Mutations in a nanobody that binds acyl carrier protein

The target is acyl carrier protein from Hyphomicrobiales; its sequence here, which may be one domain of the protein, is: MNDVPTVTLDAVREWMIGYVSSTLEIPREVAAPDATFDTYGLDSAEGVIMAGVIEEEFGIEIDPAVFFEDPTINGVAAVVVRLRREQTGG
The starting nanobody is: QVKLQESGGGLVQPGGSLRLSCASSVPISTFFFVGWYRQAPGKQRELVAGINSNGNTRYADSVKGRFTISRDDAKNTVFLQMNSLTTEDTAVYYCNAYRLEGGRIVSYWGQGTQVTVSS

Co-folded model of the target and the binder:
Amino acid sequence: MNDVPTVTLDAVREWMIGYVSSTLEIPREVAAPDATFDTYGLDSAEGVIMAGVIEEEFGIEIDPAVFFEDPTINGVAAVVVRLRREQTGG
Amino acid sequence: QVKLQESGGGLVQPGGSLRLSCASSVPISTFFFVGWYRQAPGKQRELVAGINSNGNTRYADSVKGRFTISRDDAKNTVFLQMNSLTTEDTAVYYCNAYRLEGGRIVSYWGQGTQVTVSS
């Protein structure tokens, strides 16, 4: 059995809520996963940084441009799950 | 400048209802999040209900089905309808709101309104 951990949508979403909450110094409940990042002031420079952190956390390569397709925690989490499956066997 | 004013608290019997209001001195559309929090003596402050700028709501498990958060943009007011109250709902209830000001996140708190549920 390959010991690469399965990554779930919920796990990625919860991780991202924590990341955004910590980065912006706001409560987790304020980092709404369905709000666009610009709604709470997370700019494109922070998005690039977050992409790099996501790559390290989930063992994937992610083009930051995906943040513009559905620029929400929910949207990015879906992409992360898909890329994890594609890039590590799925 | 920005002021949040809670009202509607008071003494109520178990099983009763109250409606809390959070009136804002600025349009509530300028907030990306408005929440009702409560704090009972000796307990940590907790989120009761929240509403974001796109209208999506969330609730603490302890109040789901009993409490409803809503907004009225014309009145610059966010409401918390509280039904089927129990003594465990006794607390000071605070309105809290977040918005961007010049690219910075700023939060505002009301002074709180006491809700007491007692026989």
């Amino acid at each position: 059995m390959n010991d690469v951990p399965t990554v779930t949508l919920d796990a990625v979403r919860e991780w991202m809520i924590g990341y955004v909450s910590s980065t912006l110094e706001i409560p987790r409940e304020v980092a709404a996963p369905d709000a666009t990042f610009d709604t709470y002031g997370l700019d494109s420079a922070e998005g690039v940084i977050m992409a790099g952190v996501i790559e390290e956390e989930f063992g994937i390569e992610i083009d930051p441009a995906v943040f513009f397709e559905d620029p929400t925690i929910n949207g990015v989490a879906a992409v992360v799950v898909r890329l994890r499956r594609e890039q590590t066997g799925g | 400048q920005v002021k949040l004013q809670e009202s509607g608290g008071g003494l109520v019997q178990p099983g009763g209802s109250l409606r809390l209001s959070c009136a804002s001195s600025v349009p509530i559309s300028t907030f990306f999040f408005v929440g009702w929090y409560r704090q009972a003596p000796g307990k940590q402050r907790e989120l009761v209900a929240g509403i974001n700028s796109n209208g999506n709501t969330r609730y603490a498990d302890s109040v789901k089905g009993r409490f409803t958060i809503s907004r009225d943009d014309a009145k610059n007011t966010v409401f918390l309808q509280m039904n089927s109250l129990t003594t465990e709902d006794t607390a000071v209830y605070y309105c809290n709101a977040y918005r961007l000001e010049g690219g910075r996140i700023v939060s505002y708190w009301g002074q709180g309104t006491q809700v007491t549920v007692s026989s």
Every structure described here is a computer model, and whether a mutation strengthens, weakens or preserves binding was likewise judged by computation, not measured in a laboratory.

1. What happens when Leu100, in the nanobody's CDR3 loop, becomes tyrosine, the mutation L100Y? (Residues are numbered sequentially along each chain shown.) This design is predicted to impair binding severely, so the starting nanobody remains the working design. Leu100 rests against Tyr40 and Gly41 of the target. With tyrosine there, the model no longer settles on a trustworthy placement of the nanobody, so the new residue's contacts are unknown. Tyrosine is larger than leucine and carries a polar hydroxyl, and a likely reason is that this spot has little tolerance for either.

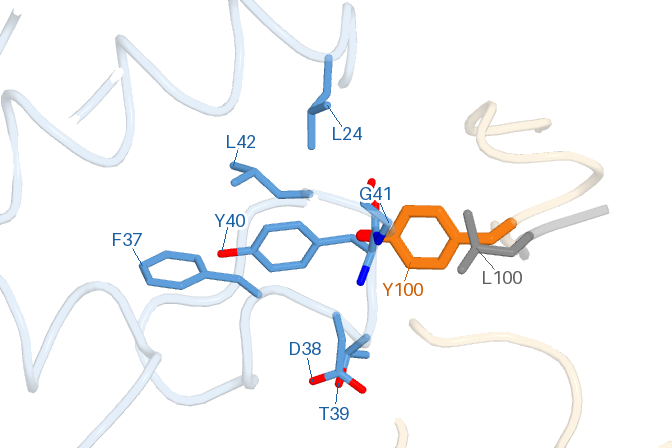
L100Y, with the old side chain in gray, the new one in orange and target residues including Tyr40 and Gly41 in blue, the variant laid onto the earlier design's pose. These views use one predicted model apiece and draw its polar contacts as dashes; the discussion ignores those that don't recur across predictions.

2. Can methionine stand in for Phe33 in CDR1, as F33M? The mutation is predicted to impair binding by a wide margin, and the working design stays as it was. Phe33 lies against Glu29 and Val30 of the target. Once it is methionine, the predicted complex is too uncertain to read any contacts from. Both side chains are nonpolar, but methionine is a flexible chain without a ring, which suggests that the flat aromatic face matters here.

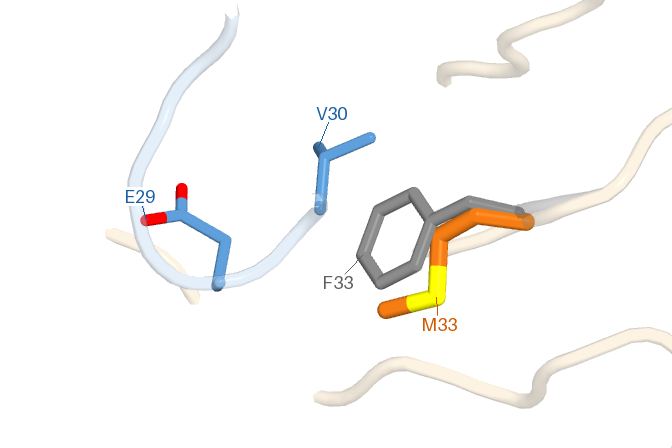
F33M beside the target's Glu29 and Val30, the variant laid onto the earlier design's pose.

3. Asn56 of CDR2 hydrogen-bonds to the target's Asp34; what if it becomes threonine, N56T? Binding is predicted to improve, and N56T is carried forward as part of the new working design. Thr56 keeps the hydrogen bond to Asp34 and also makes close side-chain contact with that same residue. Threonine pairs a hydroxyl with a small methyl group, so it can plausibly do both jobs at once, which may account for the gain.

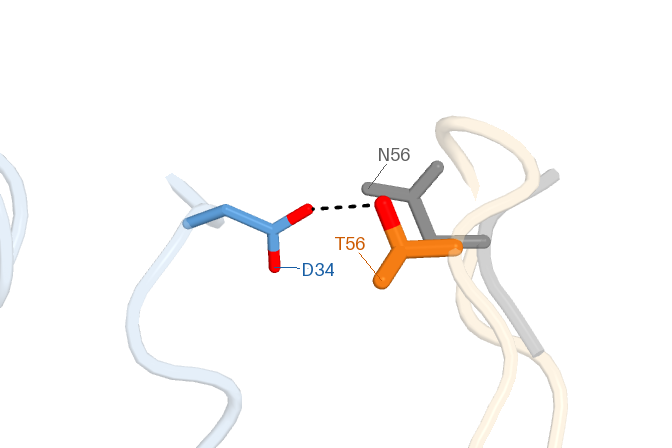
N56T beside the target's Asp34.

4. How does the site respond when Tyr98 of CDR3 is replaced by arginine, Y98R? It is predicted to impair binding heavily, and the working design keeps its tyrosine. In that design Tyr98 sits against Pro27 and Val30 of the target, a largely nonpolar patch. With arginine in its place, the modelled complex loses its confident arrangement. Arginine is long and positively charged, and the probable difficulty is that a charge gains little from nonpolar neighbors while the aromatic ring is gone.

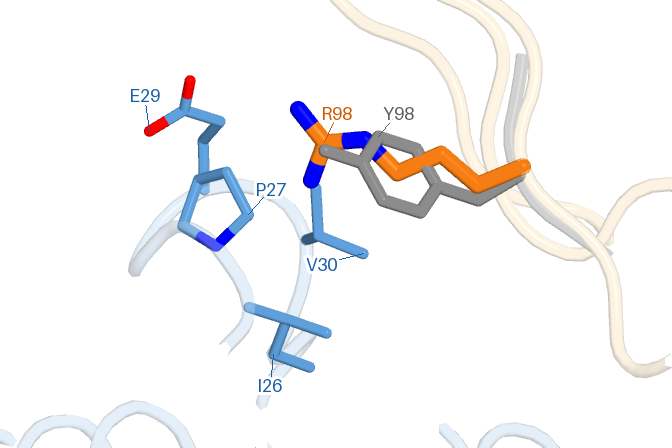
Y98R near the target's Ile26, Pro27, Glu29 and Val30, the variant laid onto the earlier design's pose.

5. Phe32, next to Phe33 in CDR1, touches three target residues: Val30, Thr39 and Tyr40. What does methionine do there, as F32M? Binding is predicted to be much impaired, and Phe32 stays in the working design. No dependable pose emerges for the variant, so it cannot be said which of the three contacts survive. Methionine remains nonpolar but lacks phenylalanine's broad, rigid ring, and losing that surface is a reasonable explanation.

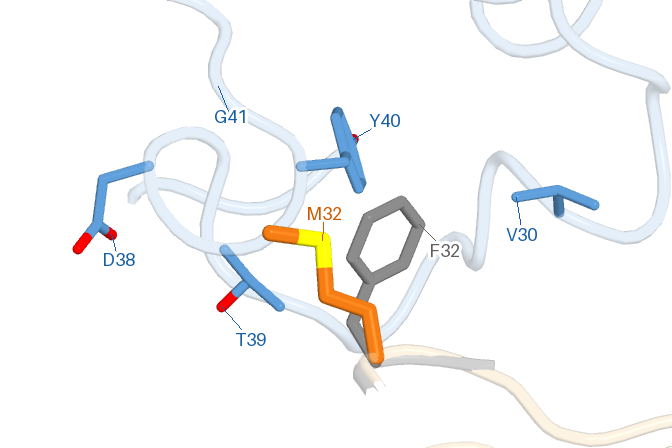
F32M among target residues Val30, Asp38, Thr39, Tyr40 and Gly41, the variant laid onto the earlier design's pose.

6. What does Asn52 of CDR2 contribute, if it is cut back to glycine in N52G? The predicted effect is a large impairment of binding, and the mutation is not kept. In the working design Asn52 hydrogen-bonds to the target's Asp34 and lies against its Ala32. Glycine has no side chain with which to do either, and the model offers no reliable position for the altered nanobody. Losing the amide group, and perhaps gaining a looser loop, would fit this result.

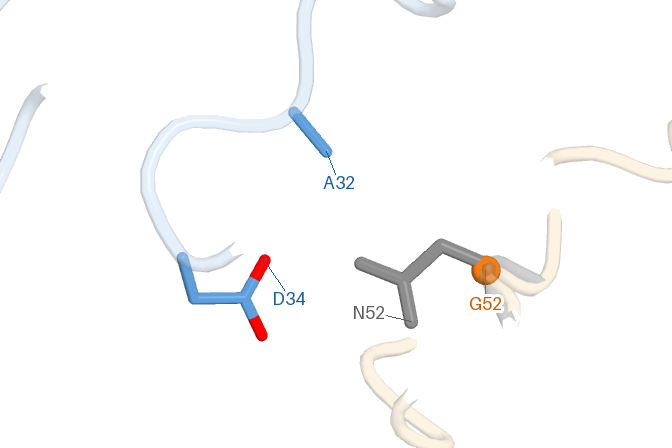
N52G beside the target's Ala32 and Asp34, the variant laid onto the earlier design's pose.

7. Would histidine, a smaller aromatic residue, serve in place of Tyr98, as Y98H? It is predicted to impair binding strongly, so the working design is unchanged. Tyr98 covers the target's Pro27 and Val30; with histidine, the prediction is again too unsure to show what replaces those contacts. Histidine keeps an aromatic ring, but a smaller and more polar one. The inference is that being aromatic is not sufficient at this position, and that size matters too.

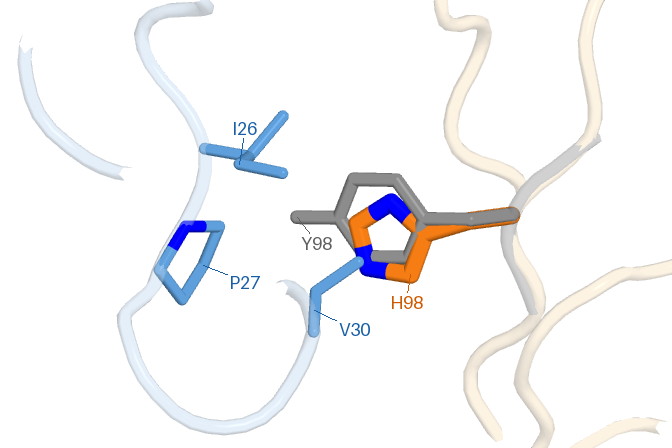
Y98H near the target's Ile26, Pro27 and Val30, the variant laid onto the earlier design's pose.

8. And if Tyr98 gives way to a purely nonpolar side chain, leucine, in Y98L? Here too binding is predicted to be greatly impaired, and tyrosine is retained. Leucine might seem at home beside Pro27 and Val30 of the target, yet the model cannot place the variant with confidence. Leucine is smaller than tyrosine and has no ring, so greasiness alone probably does not make up for the lost aromatic surface.

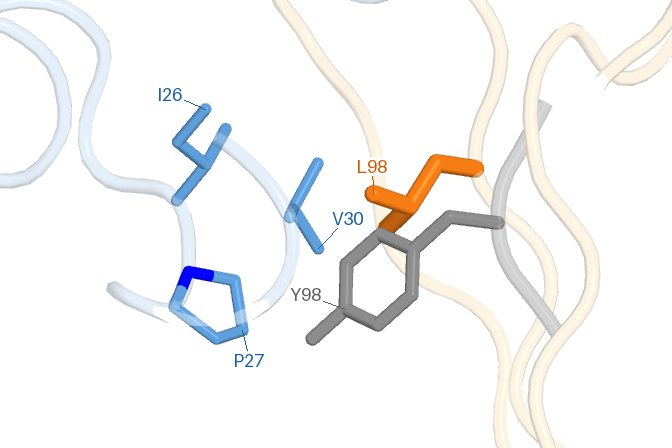
Y98L near the target's Ile26, Pro27 and Val30.

9. Asn52 can also be changed with almost no change in size, by turning it into aspartate, N52D. What follows? The mutation is predicted to impair binding badly, and the working design keeps Asn52. The asparagine's partners are the target's Ala32 and, through a hydrogen bond, Asp34. For the aspartate version no convincing pose is found. Aspartate brings a negative charge close to the target's own negatively charged Asp34, and repulsion between the two is the likely cause.

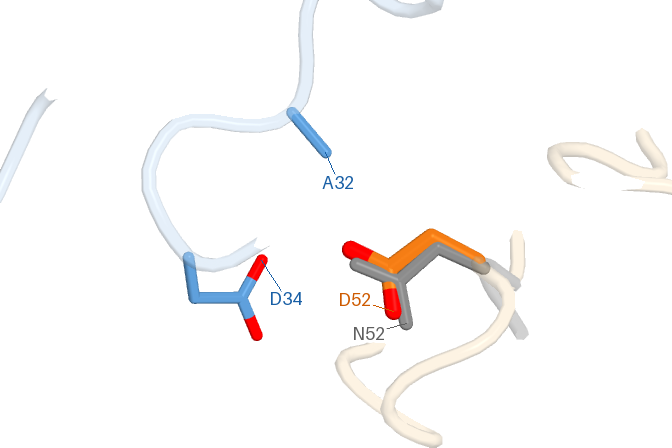
N52D beside the target's Ala32 and Asp34, the variant laid onto the earlier design's pose.

10. Near the end of CDR3, Ile105 lies against the target's Leu24 and Ile26. How does threonine fare there, as I105T? It is predicted to impair binding substantially, and Ile105 stays for now. The model gives no firm placement for this variant. Threonine resembles isoleucine in its branched shape, but it is smaller and swaps part of the nonpolar surface for a hydroxyl, which probably suits two greasy partners poorly.

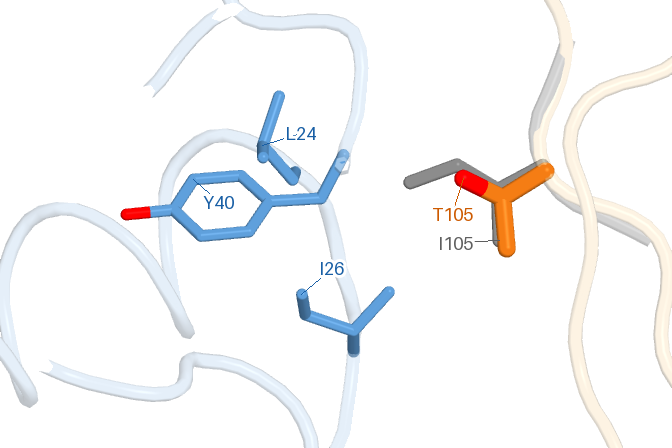
I105T near the target's Leu24, Ile26 and Tyr40, the variant laid onto the earlier design's pose.

11. What if the aspartate goes to position 54 of CDR2 instead, as N54D? Binding is predicted to be severely impaired, and the working design is not altered. Asn54 hydrogen-bonds to the target's Asp34, reaching both its side chain and its backbone. Asp54 keeps no lasting contact with the target, and elsewhere Leu100 loses its touch on the target's Tyr40. As at position 52, two negative charges facing each other offer a sensible explanation, and the loss at Leu100 suggests that the nanobody shifts more widely.

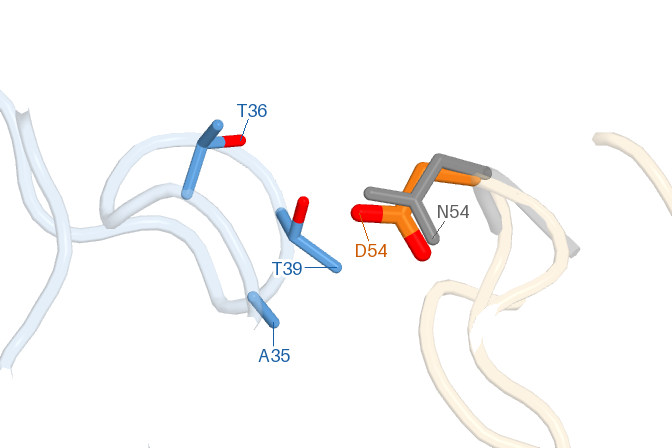
N54D with the target's Ala35, Thr36 and Thr39, the old binder laid onto the new pose.

12. Phe33 meets both a charged target residue, Glu29, and a nonpolar one, Val30; can it be aspartate, F33D? The prediction is a large impairment of binding, and phenylalanine remains. With aspartate the complex has no pose that can be relied on. The new side chain is small, with no ring to cover Val30, and its negative charge would sit near the negative charge of the target's Glu29, so both changes plausibly count against it.

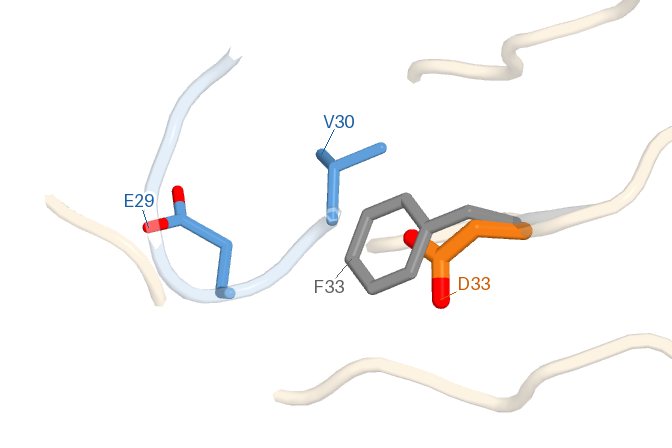
F33D beside the target's Glu29 and Val30, the variant laid onto the earlier design's pose.

13. What remains if Leu100 is trimmed to glycine, L100G? This design is predicted to impair binding markedly, and the working design keeps its leucine. Leu100 touches the target's Tyr40 and Gly41, whereas glycine has no side chain to reach them, and the model is left without a credible arrangement. The loss of nonpolar surface is the simplest reading. Since tyrosine also fares poorly here, the position seems to want a side chain of middling size.

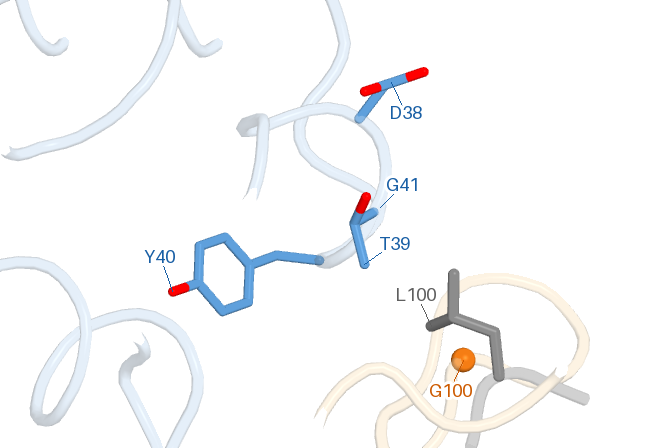
L100G near the target's Asp38, Thr39, Tyr40 and Gly41.

14. Tyrosine is phenylalanine plus one hydroxyl group; does that small addition matter at position 33, in F33Y? Binding is predicted to be strongly impaired, and the mutation is dropped. Phe33 lies on the target's Glu29 and Val30, and for Tyr33 no pose stands out as believable. The ring is still there, so the trouble presumably comes from the added hydroxyl, which is polar and takes up room. The contacts of the old residue do not show which of these matters more.

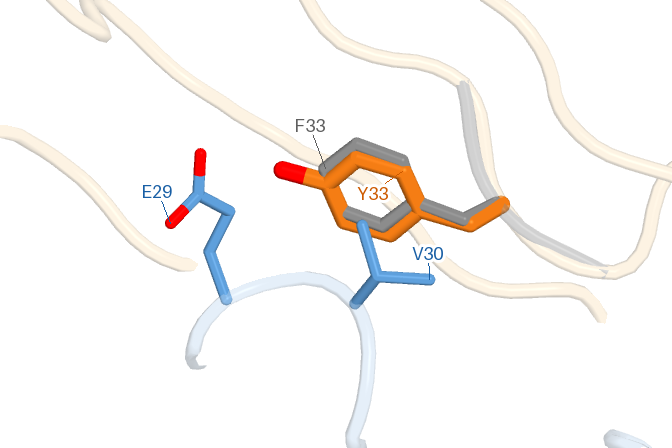
F33Y beside the target's Glu29 and Val30, the variant laid onto the earlier design's pose.

15. Arg58, at the end of CDR2, hydrogen-bonds to the backbone of the target's Glu29 and lies along that residue. What does proline do in its place, as R58P? It is predicted to impair binding to a large degree, and arginine is kept. The variant yields no pose worth trusting. Proline replaces a long, flexible side chain with a short, rigid ring, and that combination probably cannot follow the target's surface here.

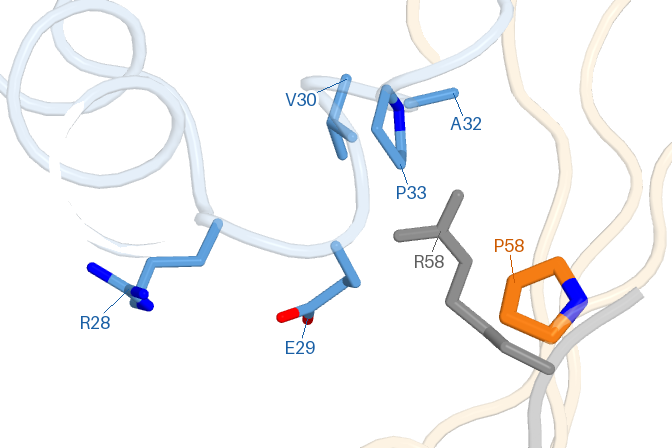
R58P near the target's Arg28, Glu29, Val30, Ala32 and Pro33.

16. Now the rigid residue goes into CDR3: what does proline do at position 105, as I105P? Binding is predicted to improve, and I105P joins N56T in the new working design. Pro105 still touches the target's Ile26 but gives up Leu24. Elsewhere, Asn52 loses its contact with Ala32, and Asn54 its hydrogen bond to the backbone of Asp34. The contacts therefore shrink and do not explain the gain. One possibility is that proline, nonpolar and stiff, helps hold the loop in a shape ready for binding.

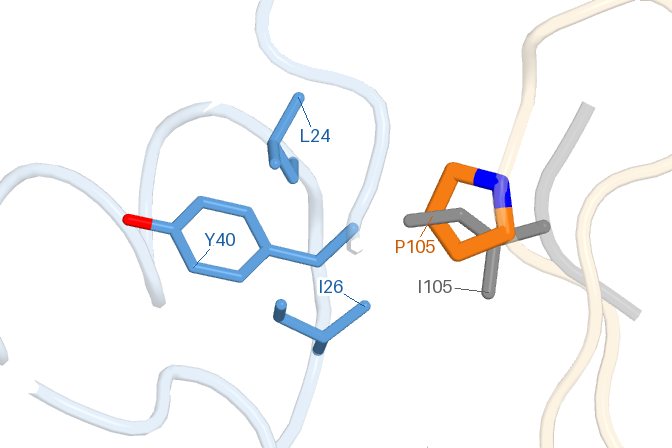
I105P near the target's Leu24, Ile26 and Tyr40.

17. Does position 58 need a positive charge, or can it carry a negative one, as in R58E? The mutation is predicted to leave binding about the same, and with no gain to show, the working design keeps Arg58. Glu58 still lies against the target's Glu29 but loses the hydrogen bond to its backbone. Meanwhile Asn52 regains its contact with Ala32, and Asn54 both touches Asp34 and recovers the hydrogen bond to its backbone. These gains may offset the loss, even with two glutamates side by side.

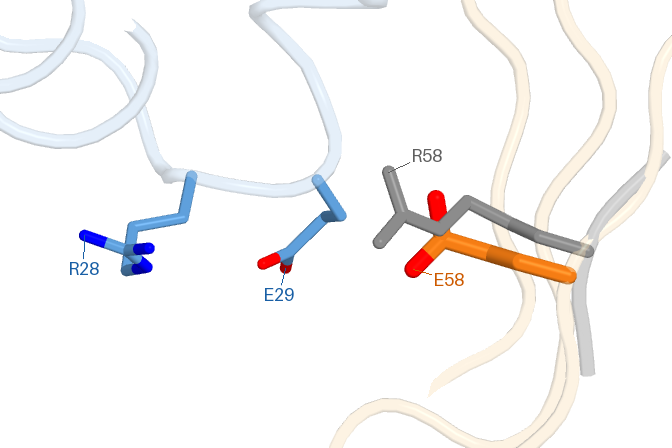
R58E beside the target's Arg28 and Glu29.

The best design overall is the starting nanobody with N56T/I105P, predicted to bind far better than the start, in a complex modelled with moderate confidence: QVKLQESGGGLVQPGGSLRLSCASSVPISTFFFVGWYRQAPGKQRELVAGINSNGTTRYADSVKGRFTISRDDAKNTVFLQMNSLTTEDTAVYYCNAYRLEGGRPVSYWGQGTQVTVSS

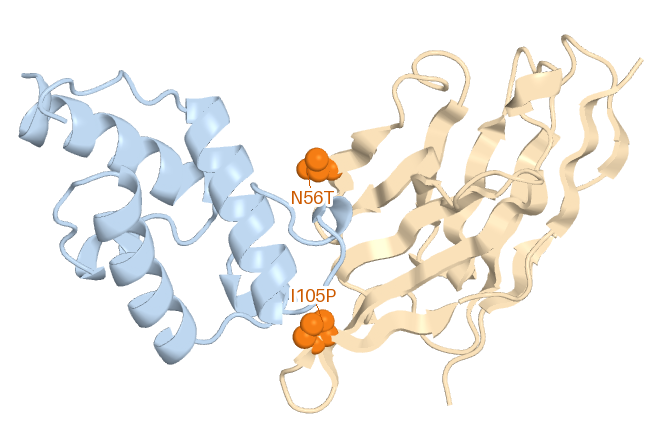
The whole final complex, with the target in pale blue, the binder in pale orange and the side chains that differ from the start shown as orange spheres.

What, then, does this target want from a binder? The predictions favor a nonpolar and aromatic core flanked by uncharged polar residues. Phenylalanine is favored at 33, against the target's Glu29 and Val30, where methionine, aspartate and even tyrosine do poorly. It is also favored at 32, against Val30, Thr39 and Tyr40, though only methionine was tried there. Position 98, over Ile26, Pro27 and Val30, calls for tyrosine's large ring; arginine, histidine and leucine all fall short. Position 100, by Tyr40 and Gly41, favors leucine over something bulkier or nothing at all.

Around the target's Asp34, the predictions favor side chains that can hydrogen-bond without a negative charge: asparagine at 54 and threonine at 56. Aspartate is best avoided at 52 and 54. Asn52 was hard to replace in the designs tried, but it makes no steady contact in the final model, so its role is less certain. At 105, beside Ile26, proline is favored over isoleucine and polar threonine does badly, for reasons the contacts leave open. Position 58 accepts arginine or glutamate against Glu29 but not proline, so its charge appears less important than a long, flexible side chain. Tyr37 and Leu47, in the framework, also meet Glu29, but neither was varied, so their importance remains untested.